# Side-chain substitutions in a minibinder against a DUF2093 protein

Target, a DUF2093 domain-containing protein from Alphaproteobacteria: MLDRNDAFGQEAQIEYLDAHFRVVRPGKFVRCAVTGDPIPLDRLVYWSVERQEPYSSHQAVMQRLGLKPKGADGASGTNGS

Starting minibinder, 88 residues: SKEEVKEVKTALKNFRKQIDDLKEIADEYLDNIDKYVKFLRELLEAILKRIEKLPEKDRKRYEKIAKALQKEFEETIKKIKEKKEKSQ

Here is the predicted structure of the unmutated complex.
């Protein structure tokens, strides 16, 4: 019998604040709002207070902010499509 | 208070990592990094405000750490702006 939450432990419920977060419901991880990846609480560095969501990396933050790398990989004209 | 100090300490440690990340990505995102810089600047301001609310015995220690990180952050931004001007 497979239980996906048992494989990762309990997902935490977090309140995100300007310079820290507060655990509302105990757990071992949260999921990145951009990538869906699990983030252990001791590795949680990035989040949005406004959106109340965590991010797994600075790349995820950049994507959420709508930022693109130099020489953008848009749908047109480049081999990145 | 002890939890507040720990939270500030963790926030400063995380901000160190965020500065390192900024340095890593600056060349890749040179043209539109301003939103990310603004995000980090607002975070630093929030950390500084929480340090001001710490008890006097802890405030001086963490103000010193935060000011060092602030200096490094501003130097990083200055380098990014210099690269941005050259690449125009």
């Amino acid at each position: 019998m497979l239980d996906r939450n048992d494989a990762f432990g309990q997902e935490a419920q977090i309140e995100y604040l300007d310079a820290h977060f507060r655990v509302v419901r105990p757990g071992k991880f949260v999921r990145c709002a951009v990538t869906g990846d699990p983030i252990p609480l001791d590795r949680l560095v990035y989040w949005s207070v406004e959106r109340q969501e965590p991010y797994s990396s600075h790349q995820a933050v950049m994507q959420r902010l709508g930022l693109k790398p130099k020489g953008a990989d848009g749908a047109s004209g480049t081999n990145g499509s | 208070s002890k939890e507040e100090v720990k939270e500030v300490k963790t926030a400063l440690k995380n901000f160190r990592k965020q500065i390192d990340d900024l340095k890593e990505i600056a060349d890749e995102y040179l043209d539109n990094i301003d939103k990310y810089v603004k995000f980090l600047r607002e975070l630093l301001e929030a950390i500084l405000k929480r340090i001001e609310k710490l008890p006097e015995k802890d405030r001086k220690r963490y103000e010193k750490i935060a000011k060092a990180l602030q200096k490094e952050f501003e130097e990083t931004i200055k380098k990014i702006k210099e690269k941005k001007e050259k690449s125009q």

The site on the target includes strand residues Y46 and W47, a helix running through H58, V61, M62 and L65, and loop stretches at D18–H20, L44–V45 and L67–K70. The binder faces it with its first two helices.

All structures and binding effects here come from computation, and none is a laboratory measurement. Each mutant is built on, and compared with, the best design so far, which I call the template.

## A11L+D21S+Y36F

Binder A11 rests against target A19, and D21 hydrogen-bonds to target Y46 and H58. Y36 also bonds to target Y46, while contacting V61, M62 and L65. Here the combination lowers predicted binding. The mutant has no reliable docked structure, so I can't say which substitution is responsible.

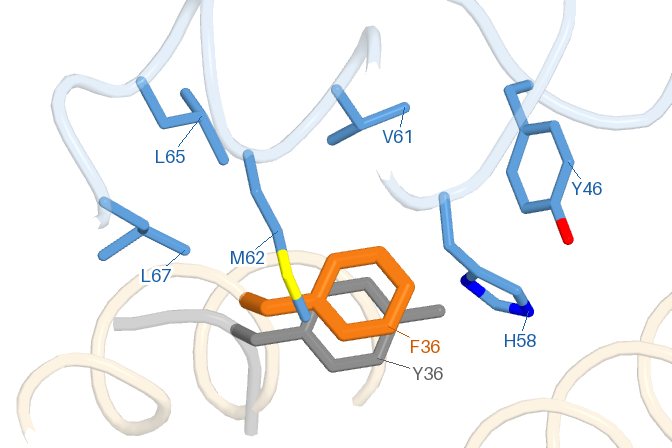
Y36F beside target Y46, V61, M62 and L65, with the old side chain gray, the new one orange and target residues blue. Only one of the repeated predictions is pictured each time, with dashes for its possible hydrogen bonds; a bond that most other predictions lack is treated as absent in the text.

## Y36F

On its own, this removes the hydroxyl that bonds to target Y46 and keeps the aromatic ring. My reading of the prediction is that it greatly strengthens binding. F36 sits among target Y46, H58, V61 and M62, and binder F39 now reaches Y46 too. In this largely hydrophobic pocket, burying a hydroxyl probably costs more than its hydrogen bond repays. This mutant becomes the template.

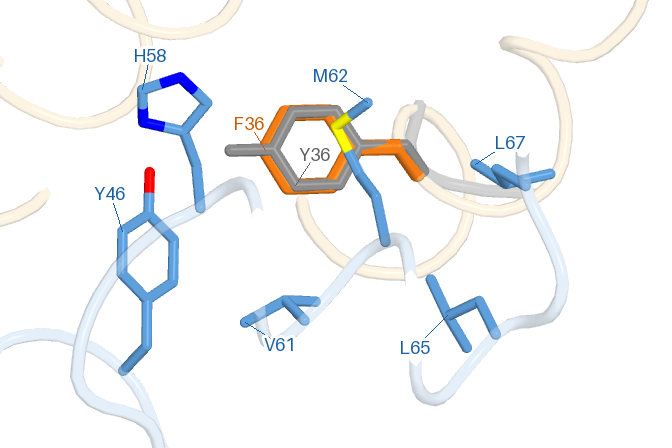
Y36F with target Y46, H58, V61, M62, L65 and L67.

## E7Q+K35A+K79A

Binder E7 touches target H20, K35 lies along target L65 and L67, and K79 in helix 3 has no lasting contact. Relative to the template, the modelled association is about the same. Q7 still meets H20 and A35 still meets L67, though binder A11 leaves target A19. None of the three charges seems essential, and the template stays.

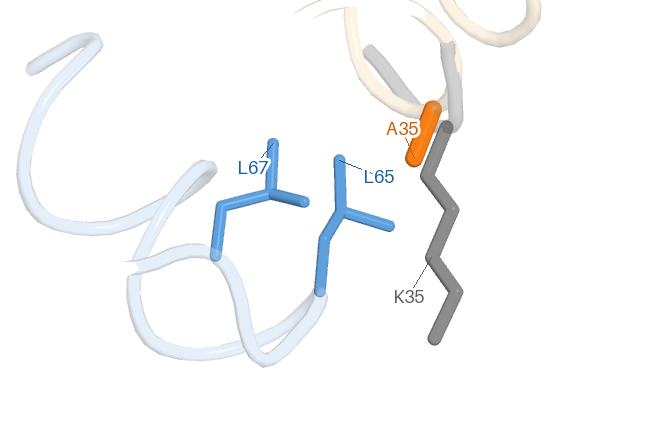
K35A next to target L65 and L67.

## Q18W+Y29W+R50Y

Binder Q18 contacts target V45 and Y46 and hydrogen-bonds to the V45 backbone. Y29 covers target M62 and L67–P69, and R50 touches target H20. The predicted effect on binding is a reduction.

W29 additionally reaches target Q59, and Y50 reaches A19. However, binder K17 loses V45, I25 loses H58, and D21 loses its bond to H58. The bigger rings may push helix 1 out of position.

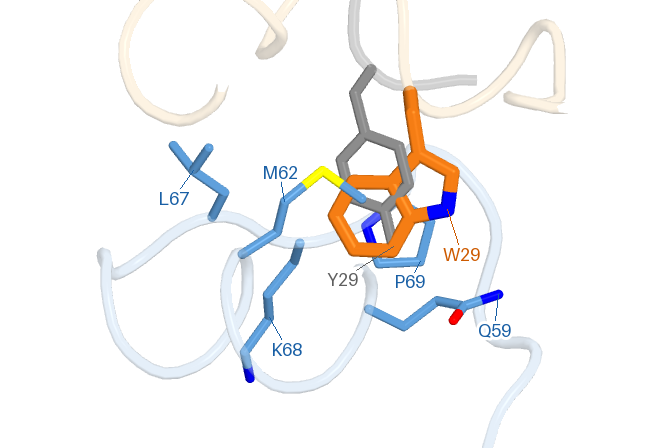
Y29W with target Q59, M62, L67, K68 and P69.

## D27Y+E28Y+L40F

Binder D27 only grazes target K70, E28 makes a backbone-to-backbone hydrogen bond with K70, and L40 brushes target Y46. Under these substitutions, predicted binding is much worse, with no dependable placement on the target. Trading acids for rings near a lysine could be unfavorable, but so could crowding from F40.

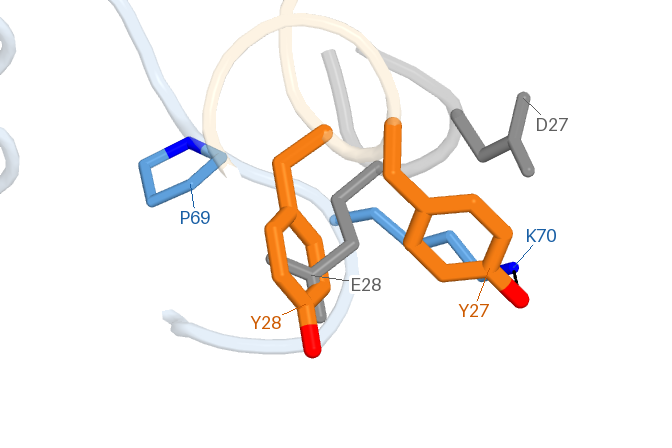
E28Y and D27Y near target P69 and K70.

## F36W

Binder F36 occupies the pocket formed by target Y46, H58, V61 and M62. Here tryptophan sharply lowers computed binding. It touches the same residues, but binder D21 loses its bond to H58 and F39 comes off Y46. The indole is probably too large to fit without displacing its neighbors.

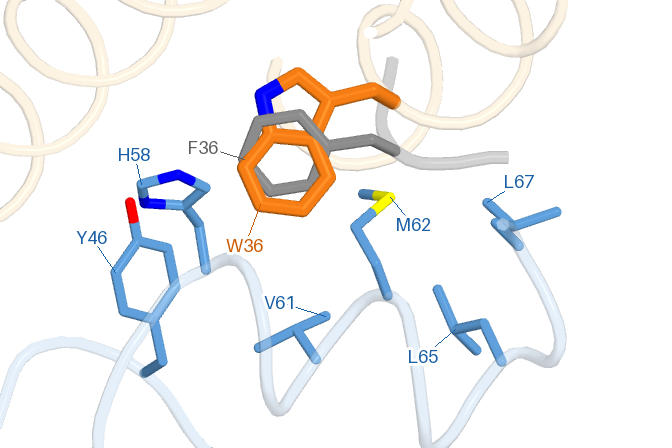
F36W among target Y46, H58, V61 and M62.

## K17R+D21P+I47M

Binder K17 leans on target V45, D21 bonds to target Y46 and H58, and I47 hardly reaches target A19. My expectation from the model is that this set weakens binding.

Neither R17 nor P21 holds on to the target, while M47 settles against A19. Helix 1 loses contacts near its start and gains some near its end, including a bond from binder E28 to target H58. Proline removes the carboxylate and tends to kink helices, which could explain the shift.

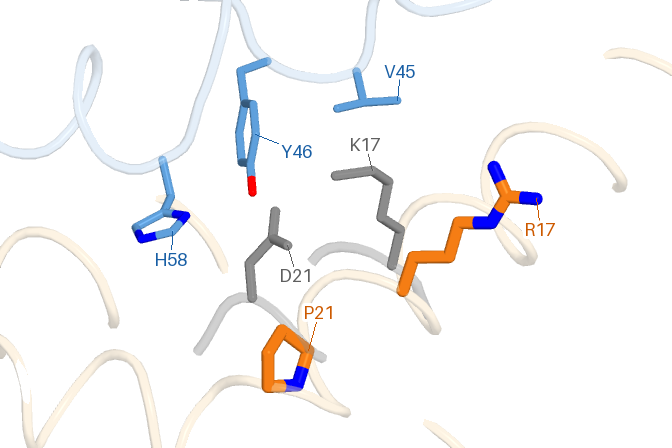
D21P and K17R with target V45, Y46 and H58.

## E7Q+K35A+L43K

Binder E7 touches target H20, K35 contacts target L65 and L67, and L43 sits against target A19. Relative to the template, this mutant strengthens the predicted association.

Q7 and A35 keep their partners, while K43 hydrogen-bonds to the backbone of target W47. Since E7Q and K35A were neutral alongside K79A, L43K is the likely contributor, though it is never tested alone. Lysine has the reach and the amino group to satisfy a backbone carbonyl. All three substitutions enter the template.

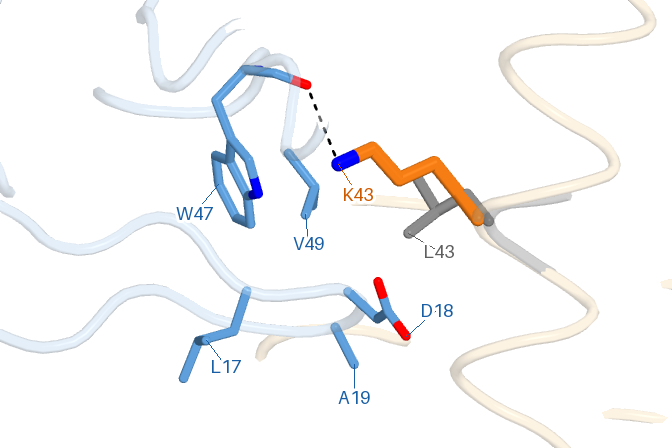
L43K with target L17, D18, A19, W47 and V49.

## Q18F+D21S+F39A

Binder Q18 bonds to the target V45 backbone, D21 bonds to target Y46 and H58, and F39 contacts target Y46, W47 and V61. The computed effect is a large reduction in binding, and no trustworthy complex emerges. All three alter side chains around target Y46, so polar and hydrophobic support may be lost together.

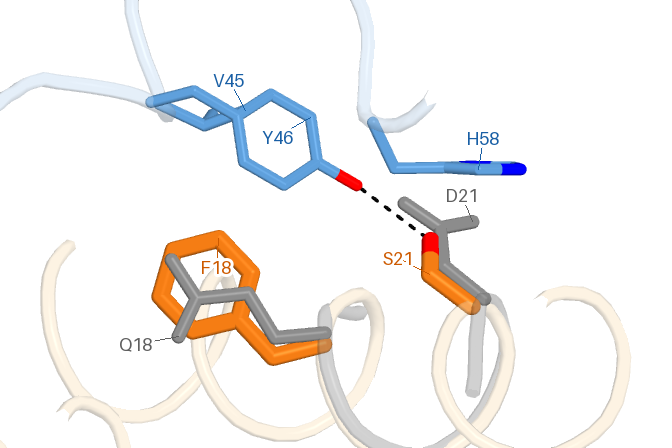
Q18F and D21S beside target V45, Y46 and H58.

## A46K

Binder A46, in helix 2, rests against target D18. Under A46K, modelled binding is much worse. The lysine keeps that contact and even forms a salt bridge with D18, so the contacts don't explain the loss. Perhaps the spot is too tight for a long side chain, or shielding the charges from water costs more than pairing them returns.

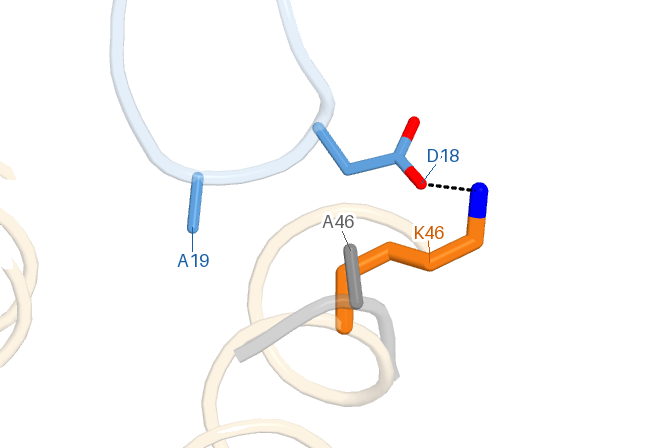
A46K next to target D18 and A19.

## Q7E+F36Y+R41Y

Binder Q7 touches target H20, F36 contacts target Y46, V61, M62 and L65, and R41 has no steady partner on the target. Here the three substitutions lower predicted binding substantially.

Y36 regains its bond to Y46 but loses V61 and L65. Binder F39 also leaves V61, and D21 loses its bond to H58, although a few contacts appear elsewhere. I suspect the restored hydroxyl, given the earlier result for Y36F alone.

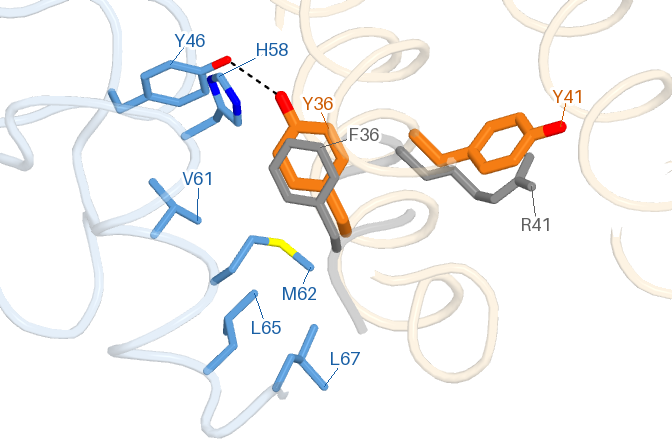
F36Y and R41Y, with target Y46, H58, V61, M62, L65 and L67.

## F36V

This puts a small, branched side chain where binder F36 meets target Y46, V61, M62 and L65. My reading is that predicted binding weakens greatly, and the model cannot place the binder with confidence. Valine probably leaves the pocket underfilled, and it is also a poor helix former. Hydrophobicity alone seems insufficient here.

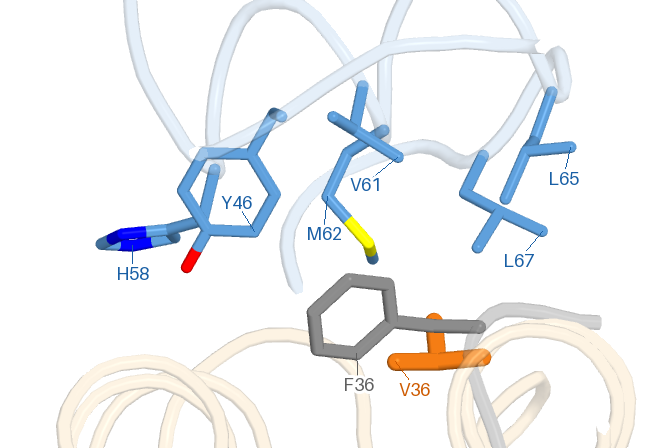
F36V with target Y46, H58, V61, M62, L65 and L67.

## A11V+D21M+Q88E

Binder A11 touches target A19, D21 bonds to target Y46 and H58, and the terminal Q88 makes no lasting contact. Relative to the template, the computed association is far weaker, with no well-defined binding mode. Methionine cannot replace the aspartate's hydrogen bonds, although added bulk at position 11 could also matter.

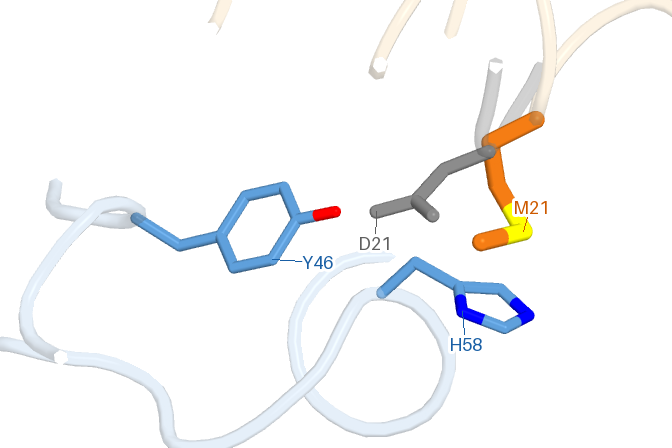
D21M near target Y46 and H58.

## N14V+A35K+F36V

Binder N14 lies against target V45, A35 against target L65 and L67, and F36 in the pocket beside target Y46. The predicted effect is a steep reduction in binding, again without a credible docked structure. F36V did this by itself, so the mutant says little about the other two substitutions.

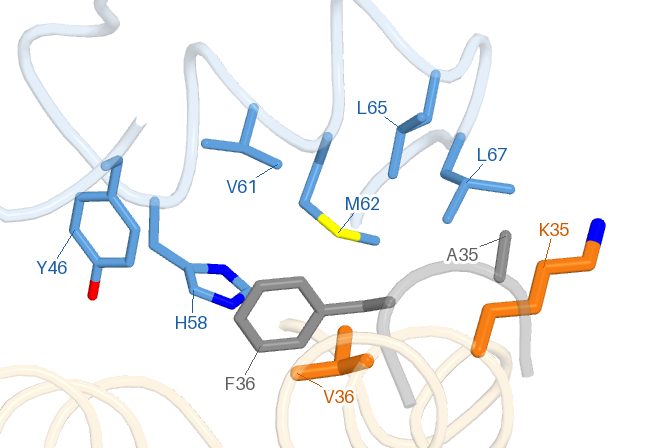
F36V and A35K with target Y46, V61, M62, L65 and L67.

## Q18E+E28G+K43I

Each of these binder residues hydrogen-bonds to target backbone: Q18 to V45, E28 to K70 through its own backbone, and K43 to W47. Under this combination, expected binding is much worse and the binder's position is uncertain. Glutamate and isoleucine lack the side-chain donors of the residues they replace, and glycine may loosen the end of helix 1. Any of these could contribute.

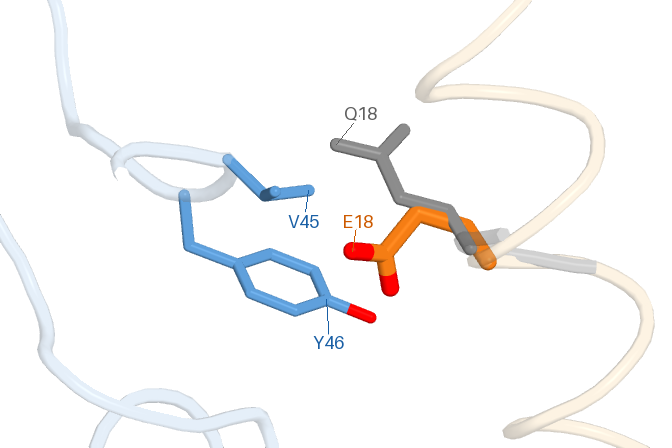
Q18E near target V45 and Y46, with the mutant laid onto the earlier design's pose.

## I25S

Binder I25, in helix 1, sits against target H58 and M62. Here serine raises predicted binding. S25 keeps only M62, and binder F36 loses target L65, so the contacts offer no obvious reason. A small polar residue may suit the neighboring histidine better than a bulky hydrophobic one. I25S joins the template.

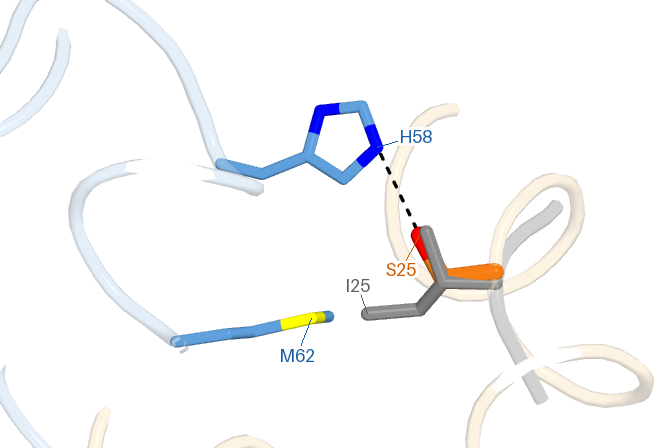
I25S beside target H58 and M62.

## E52K

Binder E52, in helix 2, has no persistent contact with the target. My reading is that reversing its charge leaves modelled binding essentially unchanged. K52 makes no steady contact either, as fits a position outside the interface, and the template keeps glutamate.

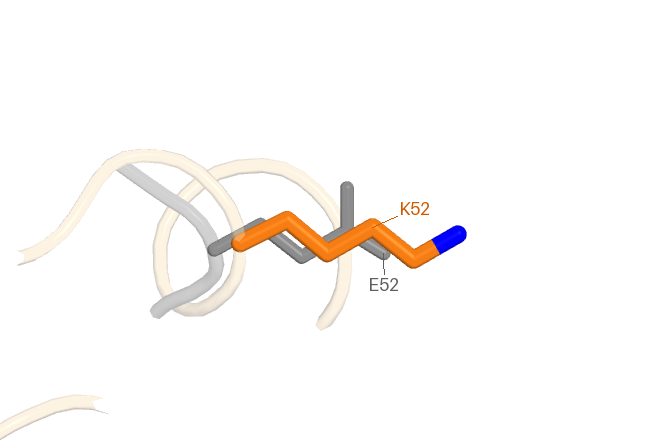
E52K, with no target residue close enough to be drawn.

## K38E+R50K+K83R

Binder R50 contacts target A19, while K38 and K83 have no stable partners on the target. Relative to the template, the predicted association is stronger. K50 only skims target A19 and H20, and E38 and R83 stay off the interface. The contacts don't account for the gain, and no one substitution can be credited. All three are carried forward.

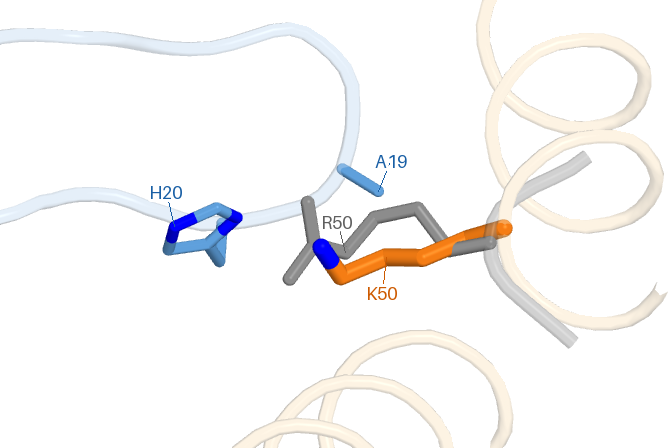
R50K near target A19 and H20.

## V37I+K50R+T76I

Binder K50 lightly touches target A19 and H20, whereas V37 and T76 make no regular contact. The computed effect on binding is a reduction. R50 returns to A19, neither isoleucine engages the target, and binder A35 loses target L67. This is consistent with a preference for lysine at 50, but the isoleucines could instead be disturbing the binder's own packing.

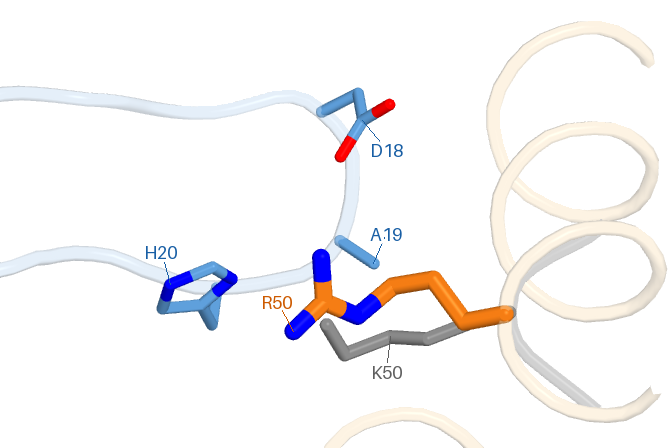
K50R with target D18, A19 and H20.

## The final design

The best design overall is the template that emerges from K38E+R50K+K83R: SKEEVKQVKTALKNFRKQIDDLKESADEYLDNIDAFVEFLREKLEAILKKIEKLPEKDRKRYEKIAKALQKEFEETIKKIKERKEKSQ

It differs from the start by E7Q+I25S+K35A+Y36F+K38E+L43K+R50K+K83R. Its predicted binding is far better, and its interface is modelled with confidence. In this structure, binder S25 also hydrogen-bonds to target H58.

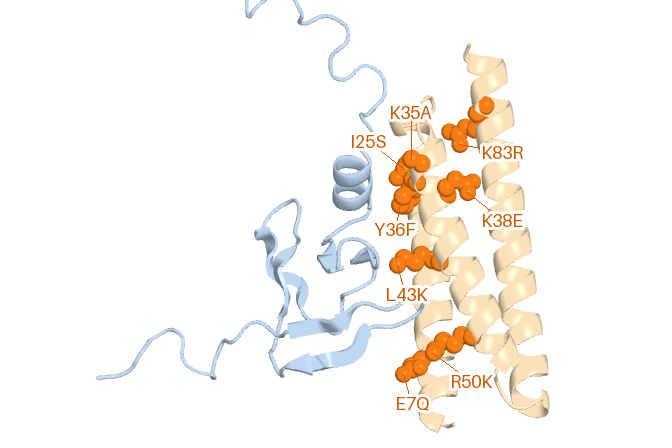
The whole final complex, with the target pale blue, the binder pale orange and side chains that differ from the start as orange spheres.

## What this target wants from a binder

The predictions most clearly favor phenylalanine at binder position 36, in the pocket of target Y46, H58, V61 and M62. Tyrosine appears too polar, tryptophan too large and valine too small. Binder F39 adds hydrophobic contact alongside, and Y29 covers target M62 and L67–P69.

Around that center, the predictions favor hydrogen-bonding side chains: binder Q18 for the target V45 backbone, D21 for target Y46 and H58, and K43 for the target W47 backbone. Every mutant that replaces one of these fares worse, though always with other substitutions present. Binder E28 adds a backbone bond to target K70.

Serine is preferred to isoleucine at binder position 25, and alanine to lysine at 46, while 7, 35 and 52 appear tolerant. The results argue against loading the interface edges with larger rings or putting proline in helix 1. They also warn against trusting an extra polar contact by itself: the Y36 hydrogen bond and the K46 salt bridge both accompany weaker predicted binding.